Mutating an antibody Fv against a GYD domain-containing protein

The target was a GYD domain-containing protein from a Rhodospirillaceae bacterium: MIKMLTLAKYSPEALKGMVDNPMSRSDAVSKVFDGAGVKIHSIDFCMGDWDVVLIAEAETMDQYTAVILTIVSSGAIEDWKTYPLISDKEFTEGMKTANKLATGSAYKKPN

The starting Fv, with VH and VL each numbered sequentially: VH: EVQLVQSGAEVKKPGESLKISCKGSGYTFTDYDVGWVRQMPGKGLEWMGVIVFLFSFTRYSPSFQGQVTISADKSISTAYLQWSSLKASDTAMYYCARLNAAIIDNKAVLSLDVWGKGTTVTVSS VL: QSVLTQPPSASGTPGQRVTISCSGSSSDLFILGIYWYQQLPGTAPKLFIYRNDQRASGVPDRFSGSKSGTSASLAISGLRSEDEADYYCAAVDIRKKRYVFGTGTKVTVL

Here is the predicted structure of the unmutated complex.
């Protein structure tokens, strides 16, 4: 499973549409995510440069990308950024591997 | 079964208003977006815009923004394309099409999978 | 300006292979793949190819699509008289968030 953070900003047209027809936005989009097998951990709305904070996971990056591009291509999203999330455990294992490479015979630091 | 039925041919004069329709049947109408495509006589296909039901908005191609209105009546499964003041240059065939946004083999697919037969609009003085 | 450019015409005799090119003005047009529509004379367009190379239901396997960089192709092998039509490539411009049709190619069977 790959966990991702997506930040999104609604297009002006989508914002107007949502004001004109108010409803739960997580209910509105959950059908798309569930249909694609992407598990939503959280979807929150915020005030600032971004409108939506999504944390979700999927089995493959291709699966997650397809969901995001489907939603973006509707024109509802003006801008977005997606960040793969690395757990503390995964990051720690990466640091242990980097330590082995820095101190092992396979890699020598330049003088 | 799944079809889009468009309203009949229209002959109009410059300056008149017009509203043409596109009725969907055989499927849940609001599960799919409806796009409009213009084809001027002897010319190619031009994307005009789309009504997006999931997010309750319309989006227009720049050359059609402010020139037409796309709308829908969900209670009767019908989308509309409307002019407040027709020009002779609006003479064309107008298609509605269902935009199918699907995920196939982990890829986004955005296809116009069902088309109406078109509505001919003739604007002449 | 988002443009998909096609040759205005292509022709062949029955049984020949005809190839139609589709070149895009930017890579943004290729992110969600290229689609191909057939328009028989006097009729609405019909989806033939989606996502570069996948045939829509009921489309004969003599129709095939491919993509390389910012160029895509539709090939018709074993050309038949019923293939005489206009063919349009299409794509979604992800940045401008709209559908874009190619300039169209008239295929004539000689």
């Amino acid at each position: 499973m790959i966990k991702m953070l997506t930040l999104a900003k609604y297009s002006p047209e989508a914002l107007k549409g949502m004001v004109d027809n108010p409803m739960s936005r997580s209910d509105a989009v959950s059908k798309v995510f569930d249909g694609a097998g992407v598990k939503i951990h959280s979807i929150d709305f915020c005030m600032g440069d971004w409108d939506v904070v999504l944390i979700a996971e999927a089995e493959t990056m291709d699966q997650y990308t397809a969901v995001i591009l489907t939603i973006v291509s509707s024109g509802a999203i003006e801008d977005w950024k997606t960040y793969p999330l690395i757990s503390d455990k995964e990051f720690t294992e990466g640091m242990k591997t980097a330590n082995k490479l820095a101190t092992g015979s396979a890699y020598k630091k330049p003088n | 079964e799944v079809q889009l039925v468009q309203s009949g041919a229209e002959v109009k004069k410059p300056g008149e208003s017009l509203k043409i329709s596109c009725k969907g049947s055989g499927y849940t109408f609001t599960d799919y977006d409806v796009g409009w495509v213009r084809q001027m006589p002897g010319k190619g296909l031009e994307w005009m815009g789309v009504i997006v039901f999931l997010f309750s908005f319309t989006r227009y191609s720049p050359s059609f923004q402010g020139q037409v209105t796309i709308s829908a009546d969900k209670s009767i499964s019908t989308a509309y394309l409307q002019w407040s003041s027709l020009k002779a240059s609006d003479t064309a065939m107008y298609y509605c099409a269902r935009l199918n946004a699907a995920i196939i083999d982990n890829k986004a697919v955005l296809s116009l999978d069902v088309w109406g037969k078109g509505t001919t609009v003739t604007v002449s003085s | 300006q988002s443009v998909l450019t096609q040759p205005p015409s292509a022709s062949g005799t029955p049984g020949q292979r005809v190839t139609i090119s589709c070149s895009g003005s930017s890579s943004d047009l290729f992110i969600l793949g290229i689609y191909w529509y057939q328009q028989l004379p006097g009729t609405a367009p019909k989806l033939f190819i989606y996502r570069n190379d996948q045939r829509a239901s009921g489309v004969p396997d003599r129709f095939s699509g491919s993509k390389s960089g910012t160029s895509a192709s539709l090939a018709i092998s074993g050309l038949r008289s019923e293939d005489e039509a206009d063919y349009y490539c299409a794509a979604v411009d992800i940045r401008k968030k709209r559908y874009v049709f190619g300039t169209g190619t008239k295929v004539t069977v000689l």

All structures and changes in binding described here were predicted by computation, and none was checked by experiment.

Step 1. VH Phe55Trp, in CDR-H2, scored far above the starting design. The phenylalanine had rested against target Ile71 and Ala76. The tryptophan kept Ala76, gave up Ile71 and reached target Tyr10 on a strand and Arg25 and Val29 on a helix. Its larger indole ring probably filled this site more completely, offering a broad face to aromatic and aliphatic neighbours, including the long stem of the arginine. VH Ala108 lost its contact with target Ala66, apparently at little cost. This design became the running best.

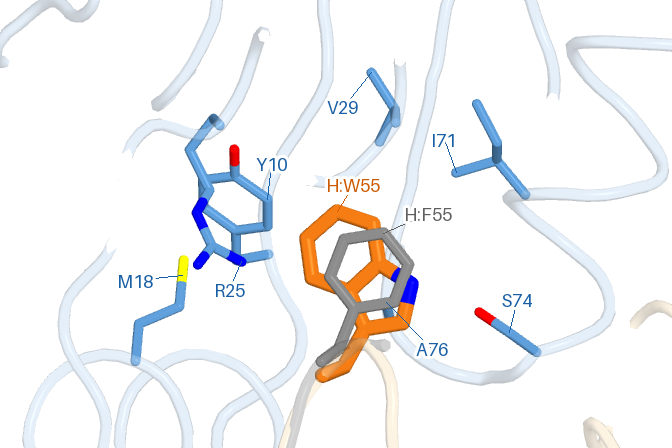
VH Phe55Trp, with the old side chain in gray, the new one in orange and target residues in blue, including Tyr10, Arg25, Val29, Ile71 and Ala76. These views use one predicted model apiece and draw its polar contacts as dashes; the text goes by what most predictions agree on, which may be fewer bonds.

Step 2. VL Ile94Leu, in CDR-L3, left predicted affinity about level with the running best. Isoleucine had lain against target Val72 and Ser73, near the end of a helix, and leucine held both while also reaching target Trp80. The two side chains are hydrophobic isomers, so they may have buried much the same surface despite the added contact. The mutation was not kept.

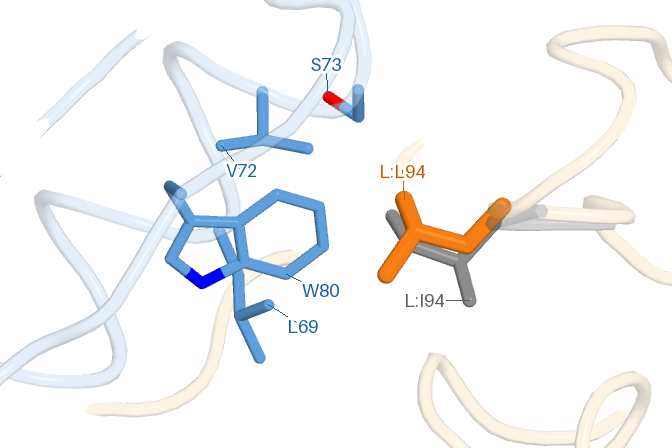
VL Ile94Leu beside target Leu69, Val72, Ser73 and Trp80.

Step 3. With VH Arg59Gln, in CDR-H2, predicted affinity was lower than for the running best. Arginine had formed a salt bridge with target Glu13 and a hydrogen bond to the backbone of target Gly75. Glutamine, shorter and uncharged, found no lasting partner, although VH Trp55 gained a hydrogen bond to target Ser74. The lost polar contacts may have contributed, but this swap could not separate their value from any cost of glutamine itself. Arg59 stayed.

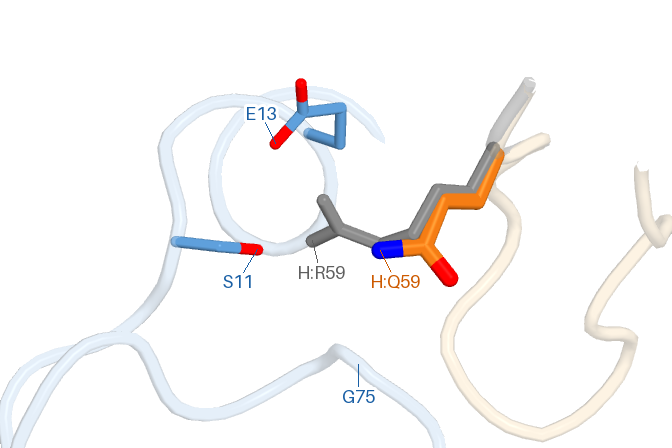
VH Arg59Gln with target Ser11, Glu13 and Gly75.

Step 4. VH Leu110Val, in CDR-H3, scored above the running best. Leucine had sat against target Ser73, which the shorter valine only grazed. The gains appeared in the other chain: VL Leu32 met target Ser73, VL Ile94 traded Ser73 for target Trp80, and VL Lys97 formed a hydrogen bond to the backbone of target Glu78. One reading is that a smaller side chain let the neighbouring loops settle more comfortably around the target helix. Val110 was carried forward.

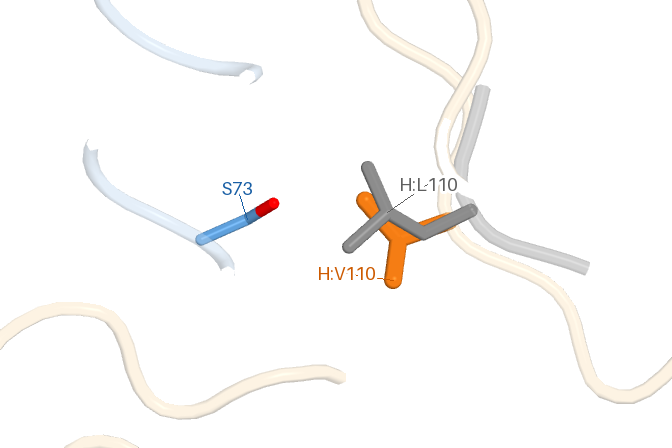
VH Leu110Val next to target Ser73.

Step 5. VL Ile94Leu, now made alongside VH Val110, scored about the same as the running best. Here isoleucine had touched target Val72 and Trp80, whereas leucine touched Val72 and Ser73. VL Leu32 let go of Ser73, and VH Ala108 picked up target Thr70. The contacts seemed to have been redistributed with no net benefit, and the running best did not change.

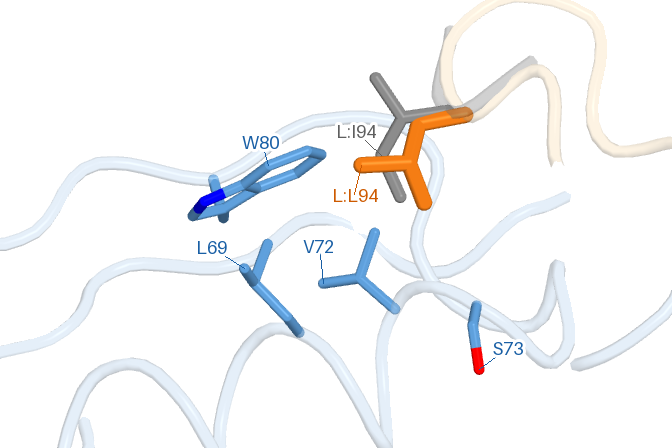
VL Ile94Leu among target Leu69, Val72, Ser73 and Trp80.

Step 6. VH Leu99Lys, in CDR-H3, and VL Ile94Leu together gave a higher predicted affinity than the running best. VH Leu99 had made no stable contact with the target, but lysine donated a hydrogen bond to the backbone of target Ser73. Carbonyls at the end of a helix often lack partners, which suits an amine on a long, flexible arm. VL Leu94 again exchanged target Trp80 for Ser73, while VL Leu32 lost Ser73 and VL Lys97 lost its bond to the target Glu78 backbone. Because Ile94Leu alone had been neutral in the same design, the lysine was the likelier source of the gain, though it might have depended on the leucine. Both mutations entered the running best.

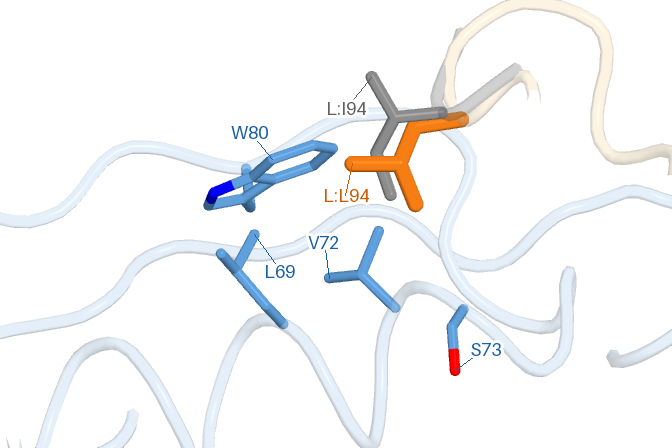
VL Ile94Leu, one of the paired mutations, with target Leu69, Val72, Ser73 and Trp80.

Step 7. VL Gln54Lys, in CDR-L2, made no appreciable difference to predicted affinity. Neither side chain engaged the target, so the added positive charge presumably had no partner close enough to matter. The running best kept its glutamine.

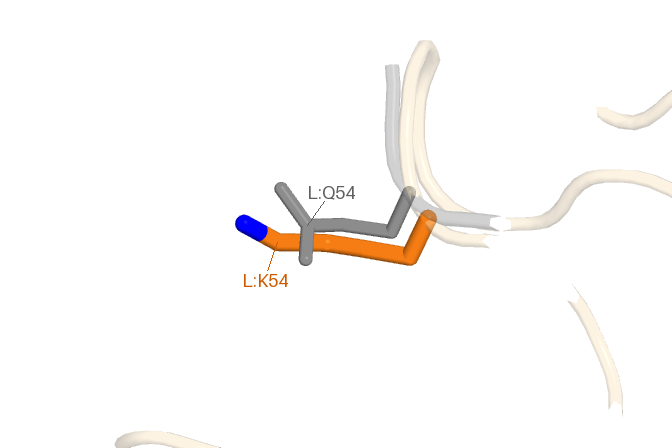
VL Gln54Lys, with no target residue near enough to be drawn.

Step 8. VH Asn100Ser scored on a par with the running best. Although this CDR-H3 position directly followed VH Lys99, neither asparagine nor serine made steady contact with the target. Belonging to a binding loop did not make it part of the interface, and the mutation was dropped.

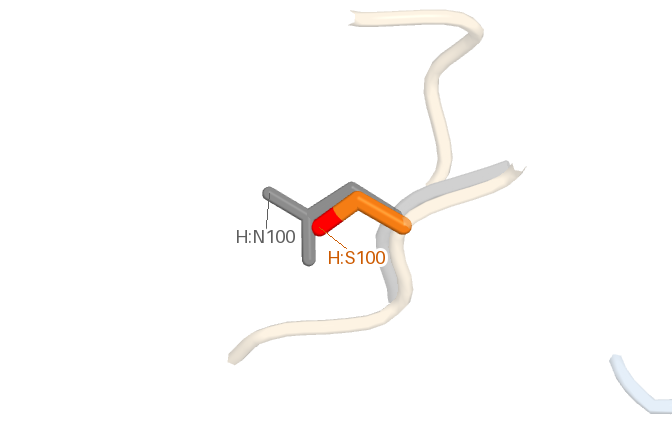
VH Asn100Ser, with no target residue in drawing range.

Step 9. After VL Lys96Arg, in CDR-L3, predicted affinity was essentially unchanged. The swap preserved the positive charge, and both side chains stayed clear of the target. Arginine's extra capacity for hydrogen bonding thus appeared to go unused, and Lys96 remained.

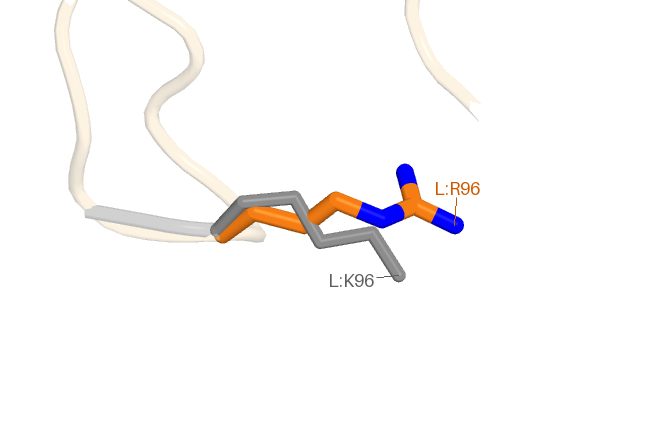
VL Lys96Arg, too far from the target for any of its residues to appear.

Step 10. VH Arg59Gly scored about level with the running best. Glycine gave up the salt bridge to target Glu13 and the hydrogen bond to the target Gly75 backbone, and VL Lys97 no longer leaned on target Glu78. Glutamine had lost the same arginine contacts in step 3 and scored lower, so those contacts alone could not explain both results. The intervening mutations may have reduced the reliance on arginine, or glutamine may have carried a penalty of its own. Arg59 was retained.

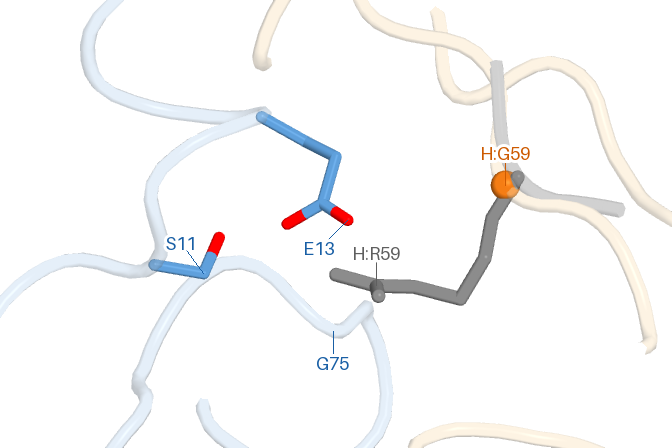
VH Arg59Gly near target Ser11, Glu13 and Gly75.

Step 11. VH Asn106Asp, in CDR-H3, scored neither above nor below the running best to any clear degree. Asparagine had touched target Gln63, and the similarly shaped aspartate touched target Asp62 as well. Any benefit of that contact may have been offset by bringing like charges together, or this spot may simply have contributed little. The mutation was not adopted.

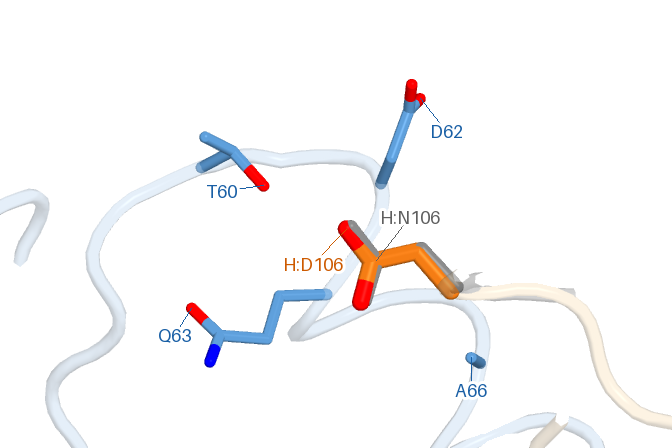
VH Asn106Asp with target Thr60, Asp62, Gln63 and Ala66.

Step 12. Predicted affinity held steady with VH Thr58Arg, in CDR-H2. Threonine had only brushed target Glu13, and arginine did no more. No salt bridge formed despite the complementary charges, perhaps because the side chain pointed the wrong way. The running best stood.

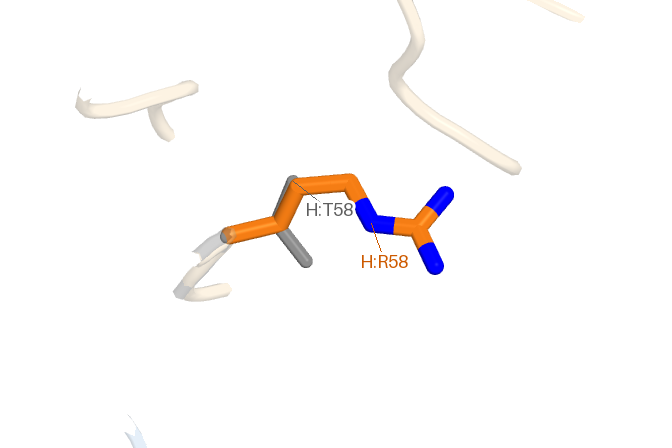
VH Thr58Arg, with no target residue close enough to be shown.

Step 13. The combination of VH Phe57Ile, in CDR-H2, and VL Leu94Phe scored below the running best. VH Phe57 had covered target Glu13, Ala14, Gly75 and Ala76, and isoleucine failed to reach Ala76. VL Phe94 kept target Val72 and gained Leu69 and Trp80, but left Ser73. VH Arg59 and VH Lys99 lost their hydrogen bonds to the target backbone, and VH Ala108 lost target Leu69, while VH Trp55 gained target Ile71 and VL Lys97 gained target Val72. A flat ring may have suited the small residues under VH 57 better, or the bulkier VL 94 may have displaced its neighbours. Neither mutation was tried alone, so the cause remained open, and both were discarded.

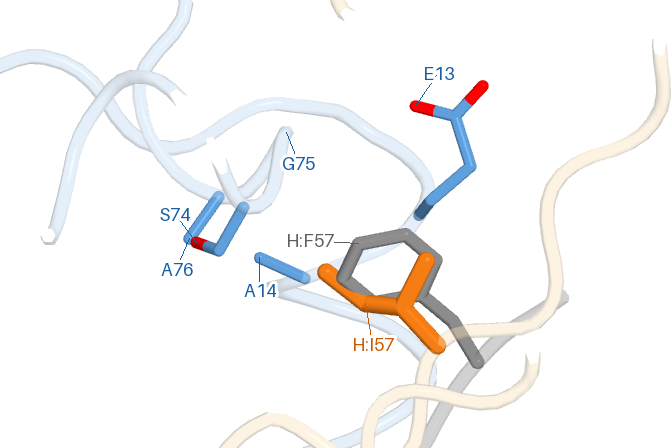
VH Phe57Ile, one of the paired mutations, against target Glu13, Ala14, Ser74, Gly75 and Ala76.

Step 14. VL Leu94Met matched the running best in predicted affinity, more or less. The flexible methionine kept leucine's contacts with target Val72 and Ser73 and extended to Leu69. VL Lys97 gained target Val72 and a hydrogen bond to the target Glu78 backbone. Against that, VH Trp55 and VH Lys99 lost their hydrogen bonds to target Ser74 and Ser73, respectively, and VH Ala108 lost target Leu69. The changes may have cancelled out, which also suggested that the Lys99 bond was not indispensable. Leu94 stayed.

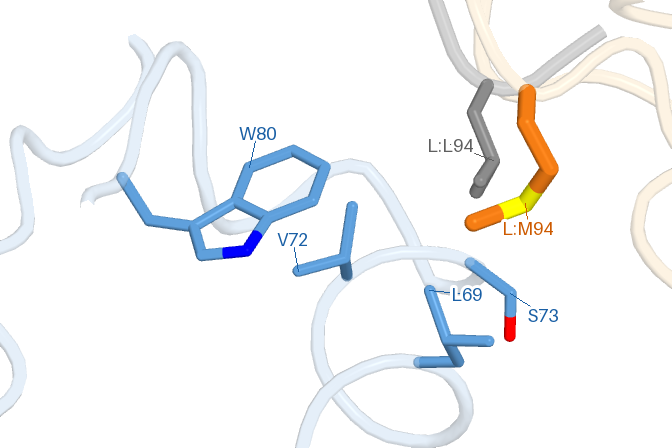
VL Leu94Met alongside target Leu69, Val72, Ser73 and Trp80.

Step 15. VL Lys97Thr, in CDR-L3, scored much the same as the running best. Lysine had lain against target Gly75 and Glu78, forming a salt bridge with the latter. The shorter threonine kept Gly75 and touched target Ser73 instead of Glu78. Salt bridges exposed to water often contribute little, which could explain why this one was dispensable. The mutation was not carried forward.

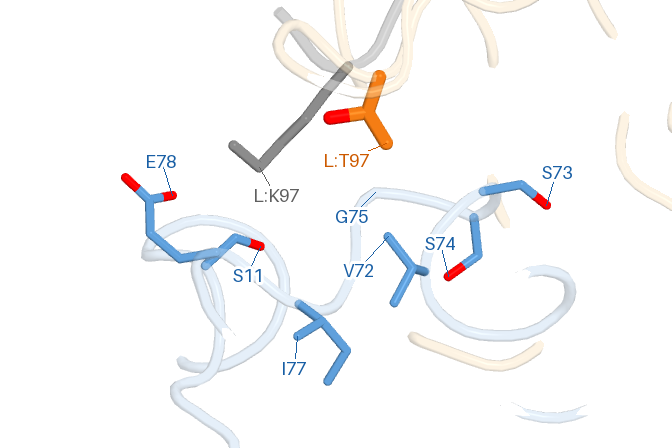
VL Lys97Thr with nearby target residues, including Ser73, Gly75 and Glu78.

The best design overall came from step 6 and carried VH Phe55Trp, VH Leu99Lys, VH Leu110Val and VL Ile94Leu. Its predicted affinity was far higher than that of the start, although confidence in the modelled interface was only moderate.

Its sequence was: VH: EVQLVQSGAEVKKPGESLKISCKGSGYTFTDYDVGWVRQMPGKGLEWMGVIVFLWSFTRYSPSFQGQVTISADKSISTAYLQWSSLKASDTAMYYCARKNAAIIDNKAVVSLDVWGKGTTVTVSS VL: QSVLTQPPSASGTPGQRVTISCSGSSSDLFILGIYWYQQLPGTAPKLFIYRNDQRASGVPDRFSGSKSGTSASLAISGLRSEDEADYYCAAVDLRKKRYVFGTGTKVTVL

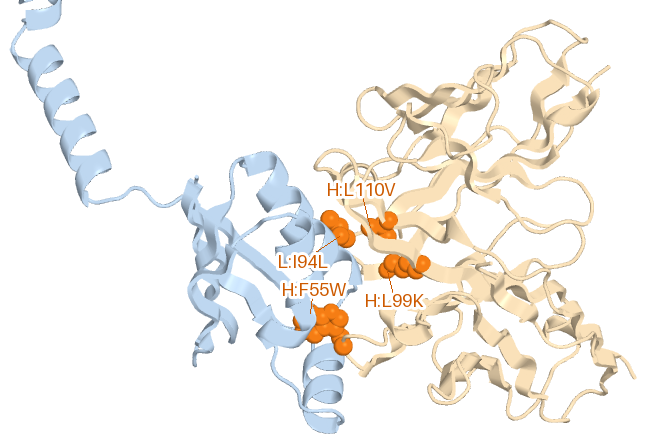
The whole final complex, with the target in pale blue, the binder in pale orange and the side chains that differ from the start as orange spheres.

Above all, the predictions favored a large aromatic side chain at VH 55, where tryptophan met target Tyr10, Arg25, Val29 and Ala76. Around target Ser73, they favored the smaller valine at VH 110 and, probably, lysine at VH 99 within reach of the backbone. VL 94 accepted isoleucine, leucine or methionine against target Val72. The modelled interface also rested on positions that were never varied: VH Asp31 paired with target Lys31, VH Ser56 bonded to target Asn21, and hydrophobic VH Leu54, VH Ile103 and VL Leu32 lay along the target's helices.

The predictions argued against glutamine at VH 59, where arginine was a reasonable choice but apparently not essential, and against combining isoleucine at VH 57 with phenylalanine at VL 94. They gave no reward for altering residues that stood clear of the target or for adding charge without a well-placed partner. On this target they favored filling the site around VH 55 and fitting closely, without crowding, around the helix end at target Ser73.